The target is a 3-hydroxymyristoyl/3-hydroxydecanoyl-(acyl carrier protein) dehydratase from Sinobacterium, possibly one domain of it: MINQLPTVISCDEVDGGVVLALAIDMDIPCVQGHFPDISVVPGVAQVDWVMQLARRQLALQGRFAGMDAIKFQQLLRPGMHCQLTLEWLEAKRQLRFRYVDGDAVFSSGRIHLAAS
The binder is a 75-residue miniprotein, and this is the starting design: MPDPELKIFYKDGKLYVKVKVDDQEGEKELIYNEAVNAYVASFKFKDEKGKPILVIVTFAEKEDGRLLLDVQVIR

Backbone model:
């Protein structure tokens, strides 16, 4: 259903992860359906993008084993630029993500992957 | 400022979701719903005036490893 990624402007490797600069296209398809005439990136798209980008950029494998601390704090909108910070903690098998722009945090969370 | 916070976890081979909204929280099993091809749970909370807030969580893990998590808040 929702599978179109935002434009990835850059991807910088950091200790334990990556920082992706993203541009959210003005007409990105994910804004359809469940939101009454509000032009926002829904949470479902944000989590979907995290998994697609993390598996590609960090070569993560494993099936979903849980998630926690999933928070949607501020609205992410088409036309915005933001950074997606992805960090993989191998000992915990935990992916941490944050969508940010400077001091603004749009969403964050922790996703757990089981071995095979 | 009050944002929903979510946790999704397995317990005894079943999938559960915990939702926290301000000082309210609920925990329910996510039940597979064939109409939307996903696991669903709903919660009824109250706003500051005592009016109902309905929270609907829809979750699916796709075969390609994608996660679909939708949270609807209906006031």
């Amino acid at each position: 259903m929702i599978n179109q990624l935002p434009t990835v402007i850059s991807c910088d490797e950091v200790d334990g992860g990556v920082v992706l600069a993203l541009a959210i296209d003005m007409d990105i398809p994910c804004v359809q359906g469940h939101f009454p005439d509000i032009s926002v990136v829904p949470g479902v798209a944000q989590v979907d993008w995290v998994m697609q980008l993390a598996r590609r950029q960090l070569a993560l494998q494993g099936r979903f084993a849980g998630m926690d601390a999933i928070k949607f704090q501020q609205l992410l909108r088409p036309g915005m630029h933001c950074q997606l910070t992805l960090e993989w903690l191998e000992a915990k098998r935990q992916l941490r993500f944050r969508y940010v722009d400077g001091d603004a945090v749009f969403s964050s969370g922790r996703i757990h992957l089981a071995a095979s | 400022m009050p944002d929903p916070e979510l946790k999704i976890f397995y317990k005894d081979g079943k999938l559960y979701v915990k939702v926290k909204v301000d000082d309210q929280e609920g925990e329910k099993e996510l039940i597979y719903n064939e109409a939307v091809n996903a696991y669903v749970a709903s919660f009824k909370f109250k706003d500051e005036k005592g009016k109902p807030i309905l929270v609907i969580v829809t979750f699916a893990e796709k075969e390609d490893g994608r996660l679909l998590l939708d949270v609807q808040v209906i006031r």

The site on the target has two faces. One is a strand running from Arg63 to Phe72, which offers both an exposed backbone edge and greasy side chains such as Phe64 and Met67. The other is a helix from about Gly43 to Arg55, where Val44, Val47 and Met51 are greasy and Asp48 is negatively charged. The N-terminal loop, Met1 to Asn3, lies close by.

The binder meets this site with three strands. On its first strand, the backbones of Leu6 and Ile8 pair with the target's Ala69, Ile70 and Met67, while Tyr10 rests on Phe64 and Ala65. On its sixth, Phe59 covers Phe64 and Met67, and Glu61 reaches Arg63 and the backbone of Phe64. On its seventh, Arg66 forms a salt bridge with Asp48, Leu67 sits among Met51, Phe64 and Ile111, and the backbone of Leu69 pairs with Val44.

Each verdict on binding below is a prediction, derived from a score computed on a modelled interface. The structures are computed too; nothing here is measured. Each round starts from the template, the best design so far, and a mutation is kept only if it is predicted to improve on it.

### Round 1: position 5

Glu5 lies on the binder's first strand. Does the variant with proline in place of Glu5 hold on to the target more tightly?

Seemingly not; its predicted grip loosens, and the template stays. Glu5 rests against the target's Ala69 and Lys71, whereas Pro5 only grazes Ile70 and Lys71. Next door, binder Leu6 loses its backbone hydrogen bond with Ala69. Proline is rigid and lacks the backbone N–H of other residues, so it probably disturbs the strand pairing here.

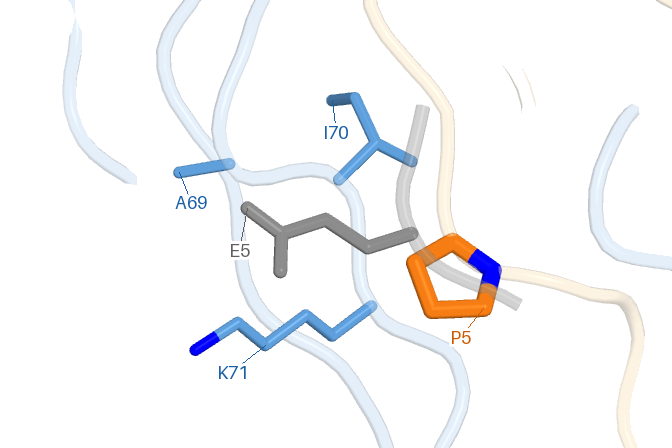
Close-up of proline in place of Glu5, with the old side chain in gray, the new one in orange and the target's Ala69, Ile70 and Lys71 in blue. The close-ups each come from a single predicted structure, whose polar contacts are dashed; some don't hold up in repeat predictions, and the text doesn't count them.

### Round 2: positions 5 and 8

Both residues are on the first strand. Is binding to the target worse or better with aspartate in place of Glu5 and valine in place of Ile8?

Worse, and by a wide margin in the prediction; neither mutation is kept. In the template, Glu5 touches Ala69 and Lys71, while Ile8 covers Phe64 and Met67 and pairs with Met67 through its backbone. In the variant, the model places neither new residue with confidence. Both side chains are shorter than the originals, which may cost contact, but the pair cannot be separated.

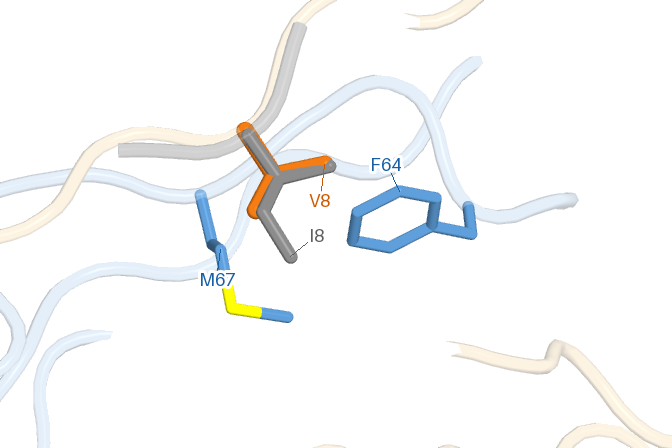
Close-up of valine in place of Ile8, with the target's Phe64 and Met67.

### Round 3: position 3

Asp3 sits in the loop before the first strand. For the variant with glutamate in place of Asp3, what is the direction of any change in binding to the target?

No clear change in either direction is predicted, so the template stays. Asp3 lies against the target's Phe72 and Gln73, and Glu3 does the same. The negative charge is kept and the side chain is only slightly longer, which probably explains the similarity.

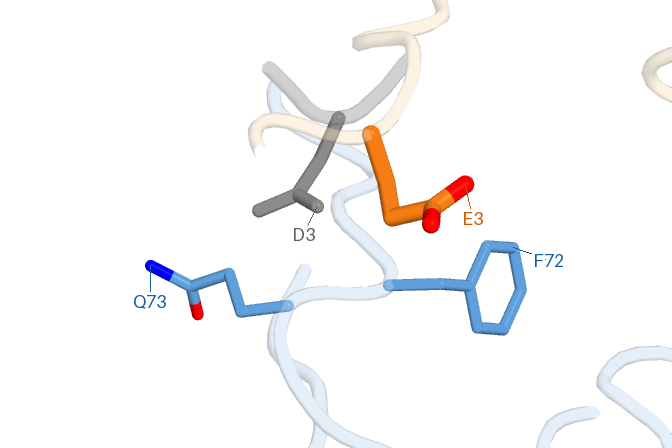
Close-up of glutamate in place of Asp3, with the target's Phe72 and Gln73.

### Round 4: position 15

Leu15 is on the second strand. Describe the binding consequence of isoleucine in place of Leu15.

Decline, according to the prediction, and the template stays. Leu15 has only a light touch on the target's Phe64, and Ile15 has no steady contact. Elsewhere, the backbone of binder Gly65 loses its hydrogen bond to Arg55, while Leu67 gains contact with Val47 and Leu69 with Met67. Leucine and isoleucine are equally greasy and equal in size, so a small change of shape may be what matters.

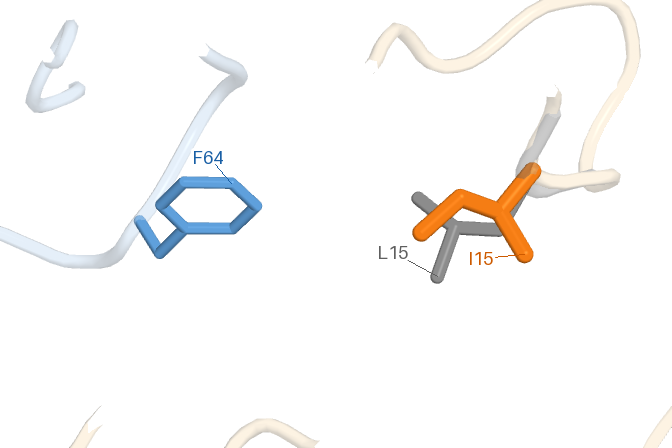
Close-up of isoleucine in place of Leu15, with the target's Phe64.

### Round 5: position 15 again

Does glycine in place of Leu15 favour or disfavour binding to the target?

It is predicted to disfavour binding, and the template stays. The light touch on Phe64 goes, as does the hydrogen bond from Gly65's backbone to Arg55. Binder Phe59 also loses its contact with Met67, though Leu67 gains one with Val47. Glycine has no side chain to fill the space leucine occupied, a likely part of the cost.

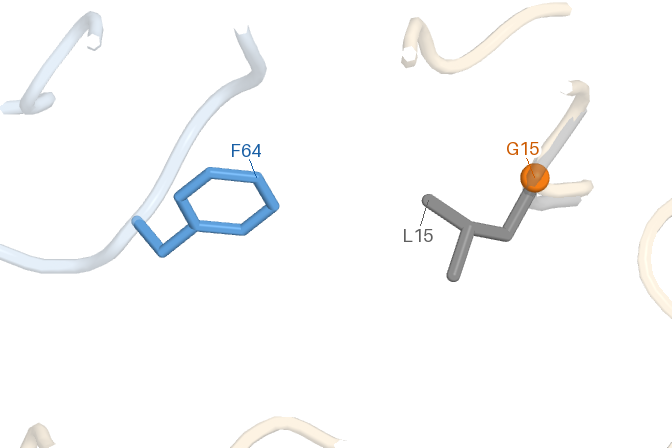
Close-up of glycine in place of Leu15, with the target's Phe64.

### Round 6: position 75

Arg75 is the binder's last residue. Does the variant with glutamine in place of Arg75 hold on to the target more tightly?

Seemingly yes: the prediction improves, and this variant becomes the template. Neither Arg75 nor Gln75 has a steady contact with the target. The mutation removes a positive charge, but the contacts do not show why that should help.

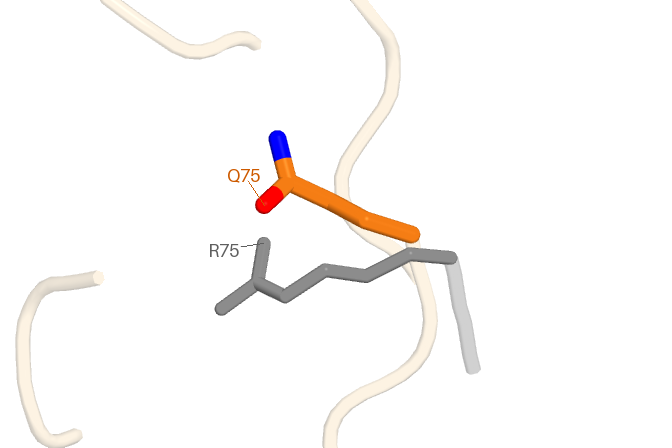
Close-up of glutamine in place of Arg75, where no target residue is close enough to be drawn.

### Round 7: position 70

Asp70 lies on the seventh strand. Is binding to the target worse or better with glutamate in place of Asp70?

Neither; the prediction is about the same, and the template stays. Both side chains only brush the target's Val44. They carry the same charge and differ little in length, so a similar result is unsurprising.

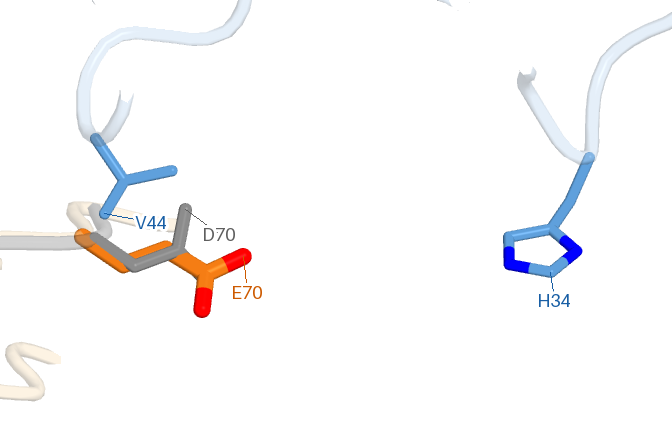
Close-up of glutamate in place of Asp70, with the target's His34 and Val44.

### Round 8: positions 3 and 54

Two mutations come together: serine in place of Asp3, in the leading loop, and histidine in place of Leu54, on the sixth strand. In which direction does binding to the target move, if at all?

Upward: binding is predicted to improve, and the double variant becomes the template. Asp3 lightly touches Phe72 and Gln73 in the old template, while the side chain of Ser3 forms a hydrogen bond to the backbone of Phe72. Position 54 has no steady contact before or after. The new bond may contribute, but no variant tests either mutation alone, so the credit stays shared.

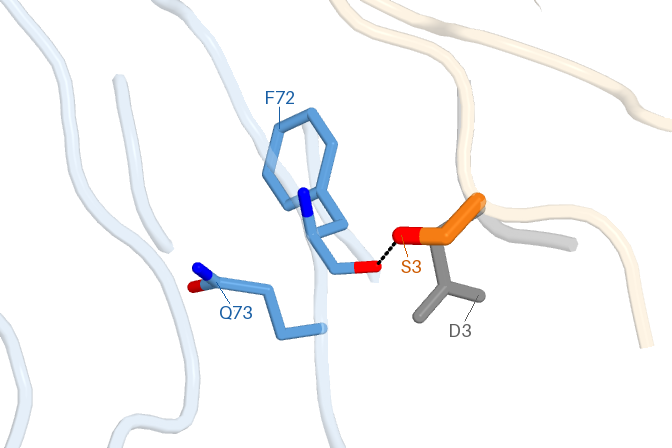
Close-up of serine in place of Asp3, with the target's Phe72 and Gln73.

### Round 9: position 25

Glu25 is on the third strand. Describe the binding consequence of valine in place of Glu25.

None, or nearly so, in the prediction; the template stays. A charged side chain gives way to a greasy one, yet neither has a steady contact with the target. Away from the interface, that swap seems to matter little for binding.

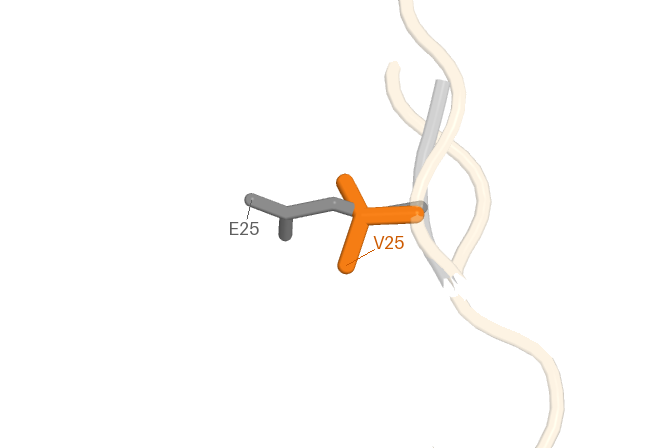
Close-up of valine in place of Glu25, where no target residue is close enough to be drawn.

### Round 10: position 66

Arg66 is on the seventh strand. Does methionine in place of Arg66 favour or disfavour binding to the target?

It disfavours binding strongly, by prediction, and the template stays. In the current template, Arg66 lightly touches Asn3, Asp48 and Gln52. Met66 makes closer contact with Ile2 and Asp48, yet that does not rescue it. Leu68 loses Asp48, and Gly65's backbone loses its hydrogen bond to Arg55. The likely reason is charge: methionine has none to offer the target's negative Asp48.

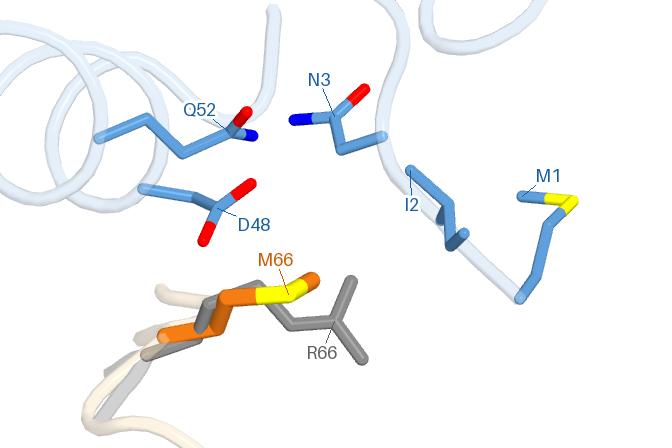
Close-up of methionine in place of Arg66, with the target's Met1, Ile2, Asn3, Asp48 and Gln52.

### Round 11: position 5 again

Does the variant with methionine in place of Glu5 hold on to the target more tightly?

Seemingly not; its predicted grip stays similar, and the template stays. Met5 rests on Ala69 and Lys71, just as Glu5 does. A negative charge beside Lys71 therefore seems dispensable, provided the side chain still covers this spot.

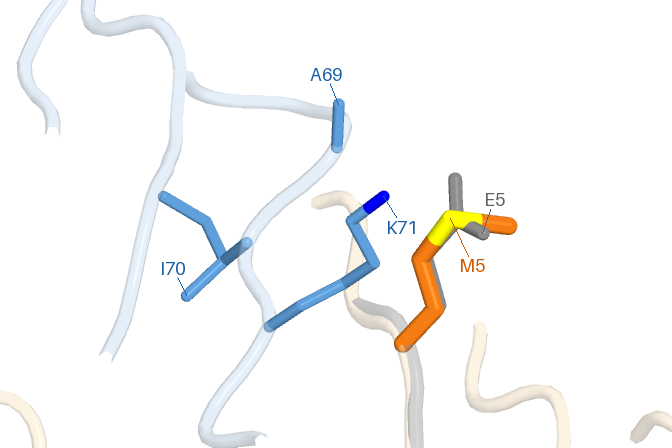
Close-up of methionine in place of Glu5, with the target's Ala69, Ile70 and Lys71.

### Round 12: position 67

Leu67 is on the seventh strand. Is binding to the target worse or better with asparagine in place of Leu67?

Worse, and by a large predicted margin; the template stays. Leu67 nestles among the target's Met51, Phe64 and Ile111, while the model cannot settle on a position for Asn67. Asparagine is polar, which probably suits these greasy neighbours poorly.

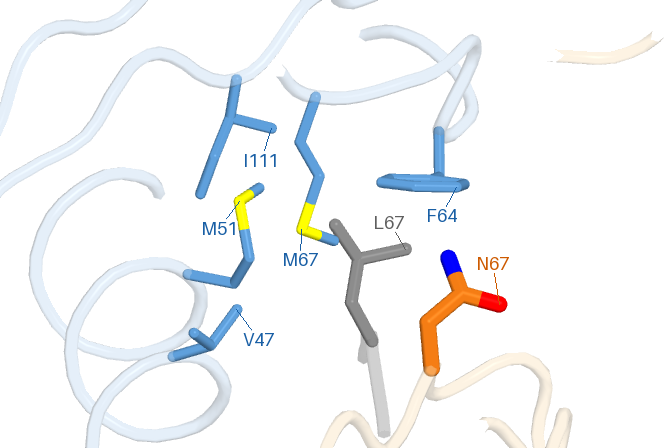
Close-up of asparagine in place of Leu67, with the target's Val47, Met51, Phe64, Met67 and Ile111.

### Round 13: position 62

Lys62 is on the sixth strand. For the variant with tyrosine in place of Lys62, which way does binding to the target go?

Downward: binding is predicted to deteriorate, and the template stays. Neither Lys62 nor Tyr62 has a steady contact with the target. Elsewhere, Arg66 gains Ile2 and Leu67 gains Val47, but Leu68 loses Asp48. These mixed shifts do not clearly explain the decline.

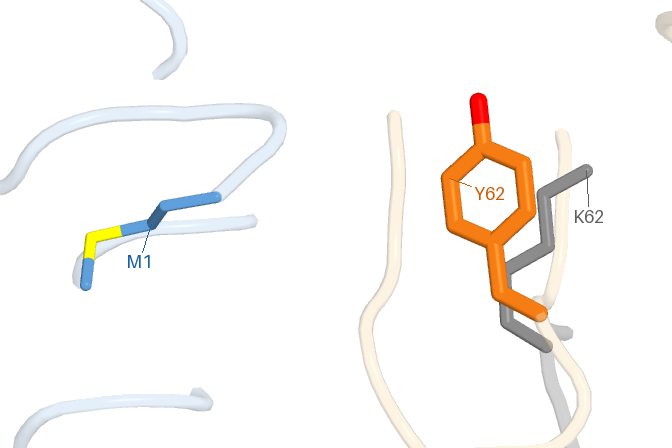
Close-up of tyrosine in place of Lys62, with the target's Met1.

### Round 14: positions 67 and 69

Both residues are on the seventh strand. Describe the binding consequence of alanine in place of Leu67 together with isoleucine in place of Leu69.

Decline, and a steep one in the prediction; the template stays. Leu67 fills the pocket around Met51, Phe64 and Ile111. Leu69 pairs with Val44 through its backbone and covers Val47 and Met67. Neither replacement is placed with confidence. Alanine is much smaller than leucine and may leave a gap, but the share due to position 69 remains unknown.

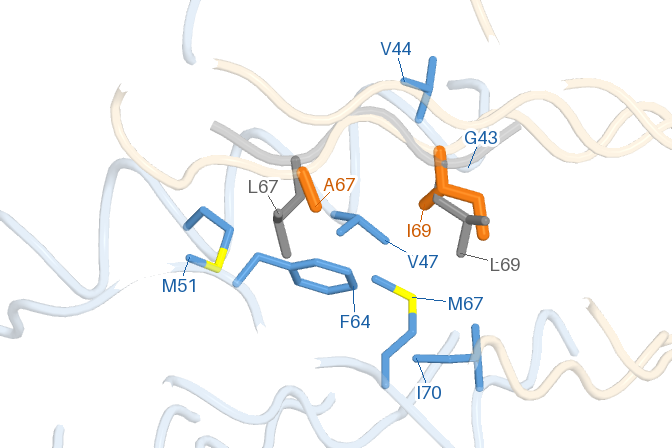
Close-up of isoleucine in place of Leu69 and alanine in place of Leu67, with the target's Gly43, Val44, Val47, Met51, Phe64, Met67 and Ile70.

### Round 15: position 71

Val71 is on the seventh strand. Does phenylalanine in place of Val71 favour or disfavour binding to the target?

It is predicted to disfavour binding, and the template stays. Val71 just brushes the target's Phe72, and Phe71 has no steady contact, although Leu6 gains one with Ile70. The larger aromatic ring may simply fit less well here.

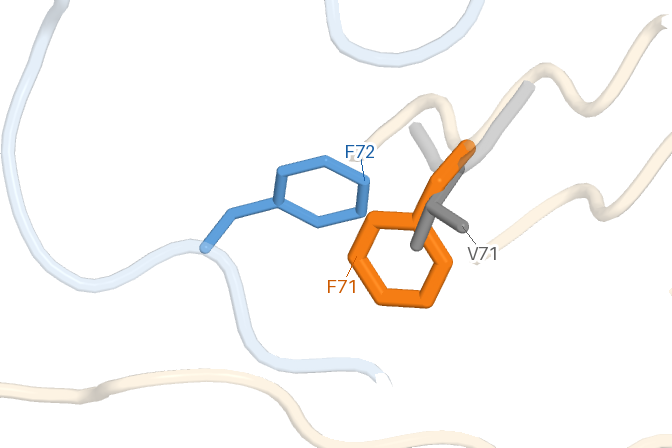
Close-up of phenylalanine in place of Val71, with the target's Phe72.

### Round 16: position 67 again

Does the variant with isoleucine in place of Leu67 hold on to the target more tightly?

Seemingly not; its predicted grip loosens, and the template stays. Ile67 keeps Met51 and Phe64 and gains Val47, but gives up Ile111. Phe59 also loses Met67, while Arg66 gains Asn3. Isoleucine is as greasy as leucine, so the pocket seems to be sensitive to shape as well as polarity.

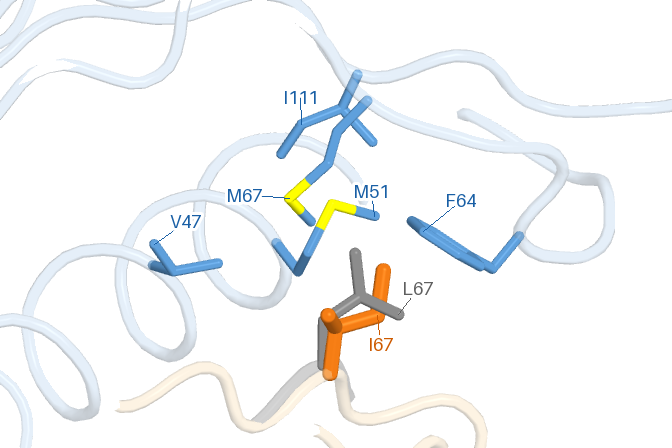
Close-up of isoleucine in place of Leu67, with the target's Val47, Met51, Phe64, Met67 and Ile111.

### Round 17: position 51

Lys51 is on the sixth strand. Is binding to the target worse or better with arginine in place of Lys51?

Neither; the prediction is about the same, and the template stays. Neither side chain has a steady contact with the target, and both carry a positive charge, so little changes.

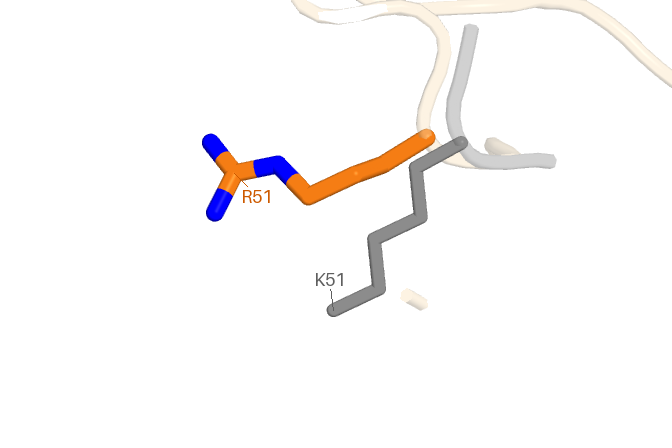
Close-up of arginine in place of Lys51, where no target residue is close enough to be drawn.

### Round 18: position 1

The binder's own Met1 begins its leading loop. For the variant with leucine in place of this Met1, what is the direction of any change in binding to the target?

Upward: binding is predicted to improve, and this variant becomes the template. Neither Met1 nor Leu1 of the binder has a steady contact with the target. Elsewhere, though, the side chain of binder Arg66 gains a hydrogen bond to the backbone of the target's Met1, and contact with its Ile2. These gains may account for the improvement, but how position 1 would bring them about is unclear.

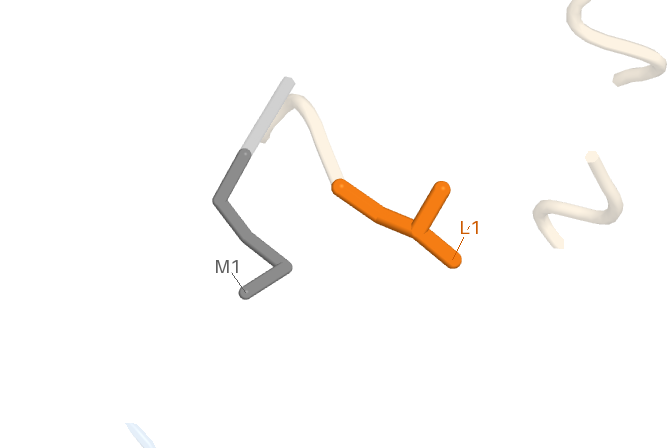
Close-up of leucine in place of the binder's Met1, where no target residue is close enough to be drawn.

### Round 19: position 7

Lys7 is on the first strand. Describe the binding consequence of tyrosine in place of Lys7.

None of note, in the prediction; the template stays. Lys7 lies against the target's Asp68, and Tyr7 covers both Asp68 and Ala69. Leu67 and Leu69 also gain contacts with Met67, and Leu69 with Ile70. The larger ring perhaps makes up for the lost positive charge beside Asp68.

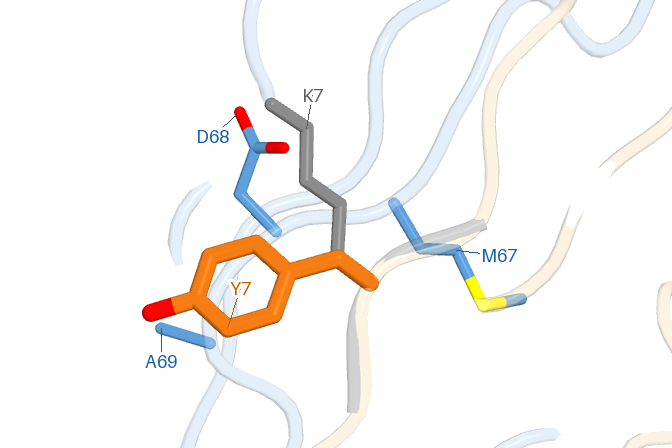
Close-up of tyrosine in place of Lys7, with the target's Met67, Asp68 and Ala69.

### The design that comes out best

The best design is the template from round 18. It carries leucine in place of Met1, serine in place of Asp3, histidine in place of Leu54 and glutamine in place of Arg75, and is predicted to bind far better than the start: LPSPELKIFYKDGKLYVKVKVDDQEGEKELIYNEAVNAYVASFKFKDEKGKPIHVIVTFAEKEDGRLLLDVQVIQ

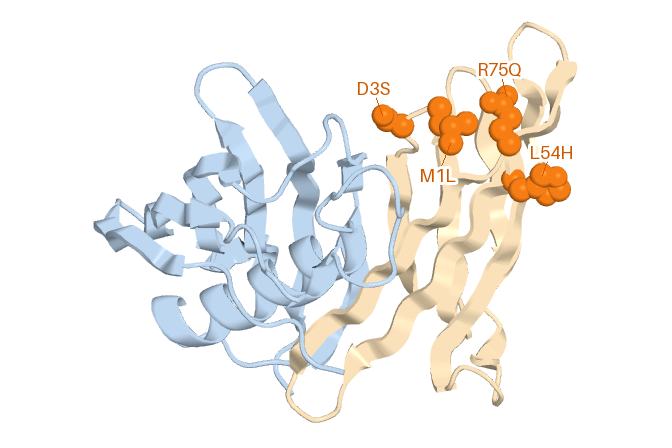
The whole final complex, with the target in pale blue, the binder in pale orange and the side chains that differ from the start as orange spheres.

### What this target wants from a binder

The predictions favour a strand laid along the target's Met67 to Ile70 edge, paired through the backbones of Leu6 and Ile8. Proline at position 5 appears to harm that pairing, while glutamate and methionine serve equally well there. Position 7 accepts lysine or tyrosine.

The clearest demand is at position 67, which calls for a greasy side chain, with leucine preferred. Isoleucine is predicted to be worse and asparagine far worse; alanine also does badly, though only tested alongside a change at position 69. Position 66 favours a positively charged arginine near the target's Asp48, and greasy methionine does not replace it. Leucine is also favoured at position 15, despite its light contact.

Tyr10, Phe59 and Glu61 belong to the modelled interface too, with aromatic rings against Phe64 and a polar side chain bonding to that residue's backbone. They are never varied, so their importance is inferred from contacts alone.

At the edges, position 3 tolerates aspartate or glutamate, and serine there is part of an improved pair. The gains at positions 1 and 75 come without direct contact, so they are better treated as observations about this design than as general rules. The predictions advise against proline in the pairing strand, polar or undersized side chains in the pocket at 67, and loss of the charge at 66.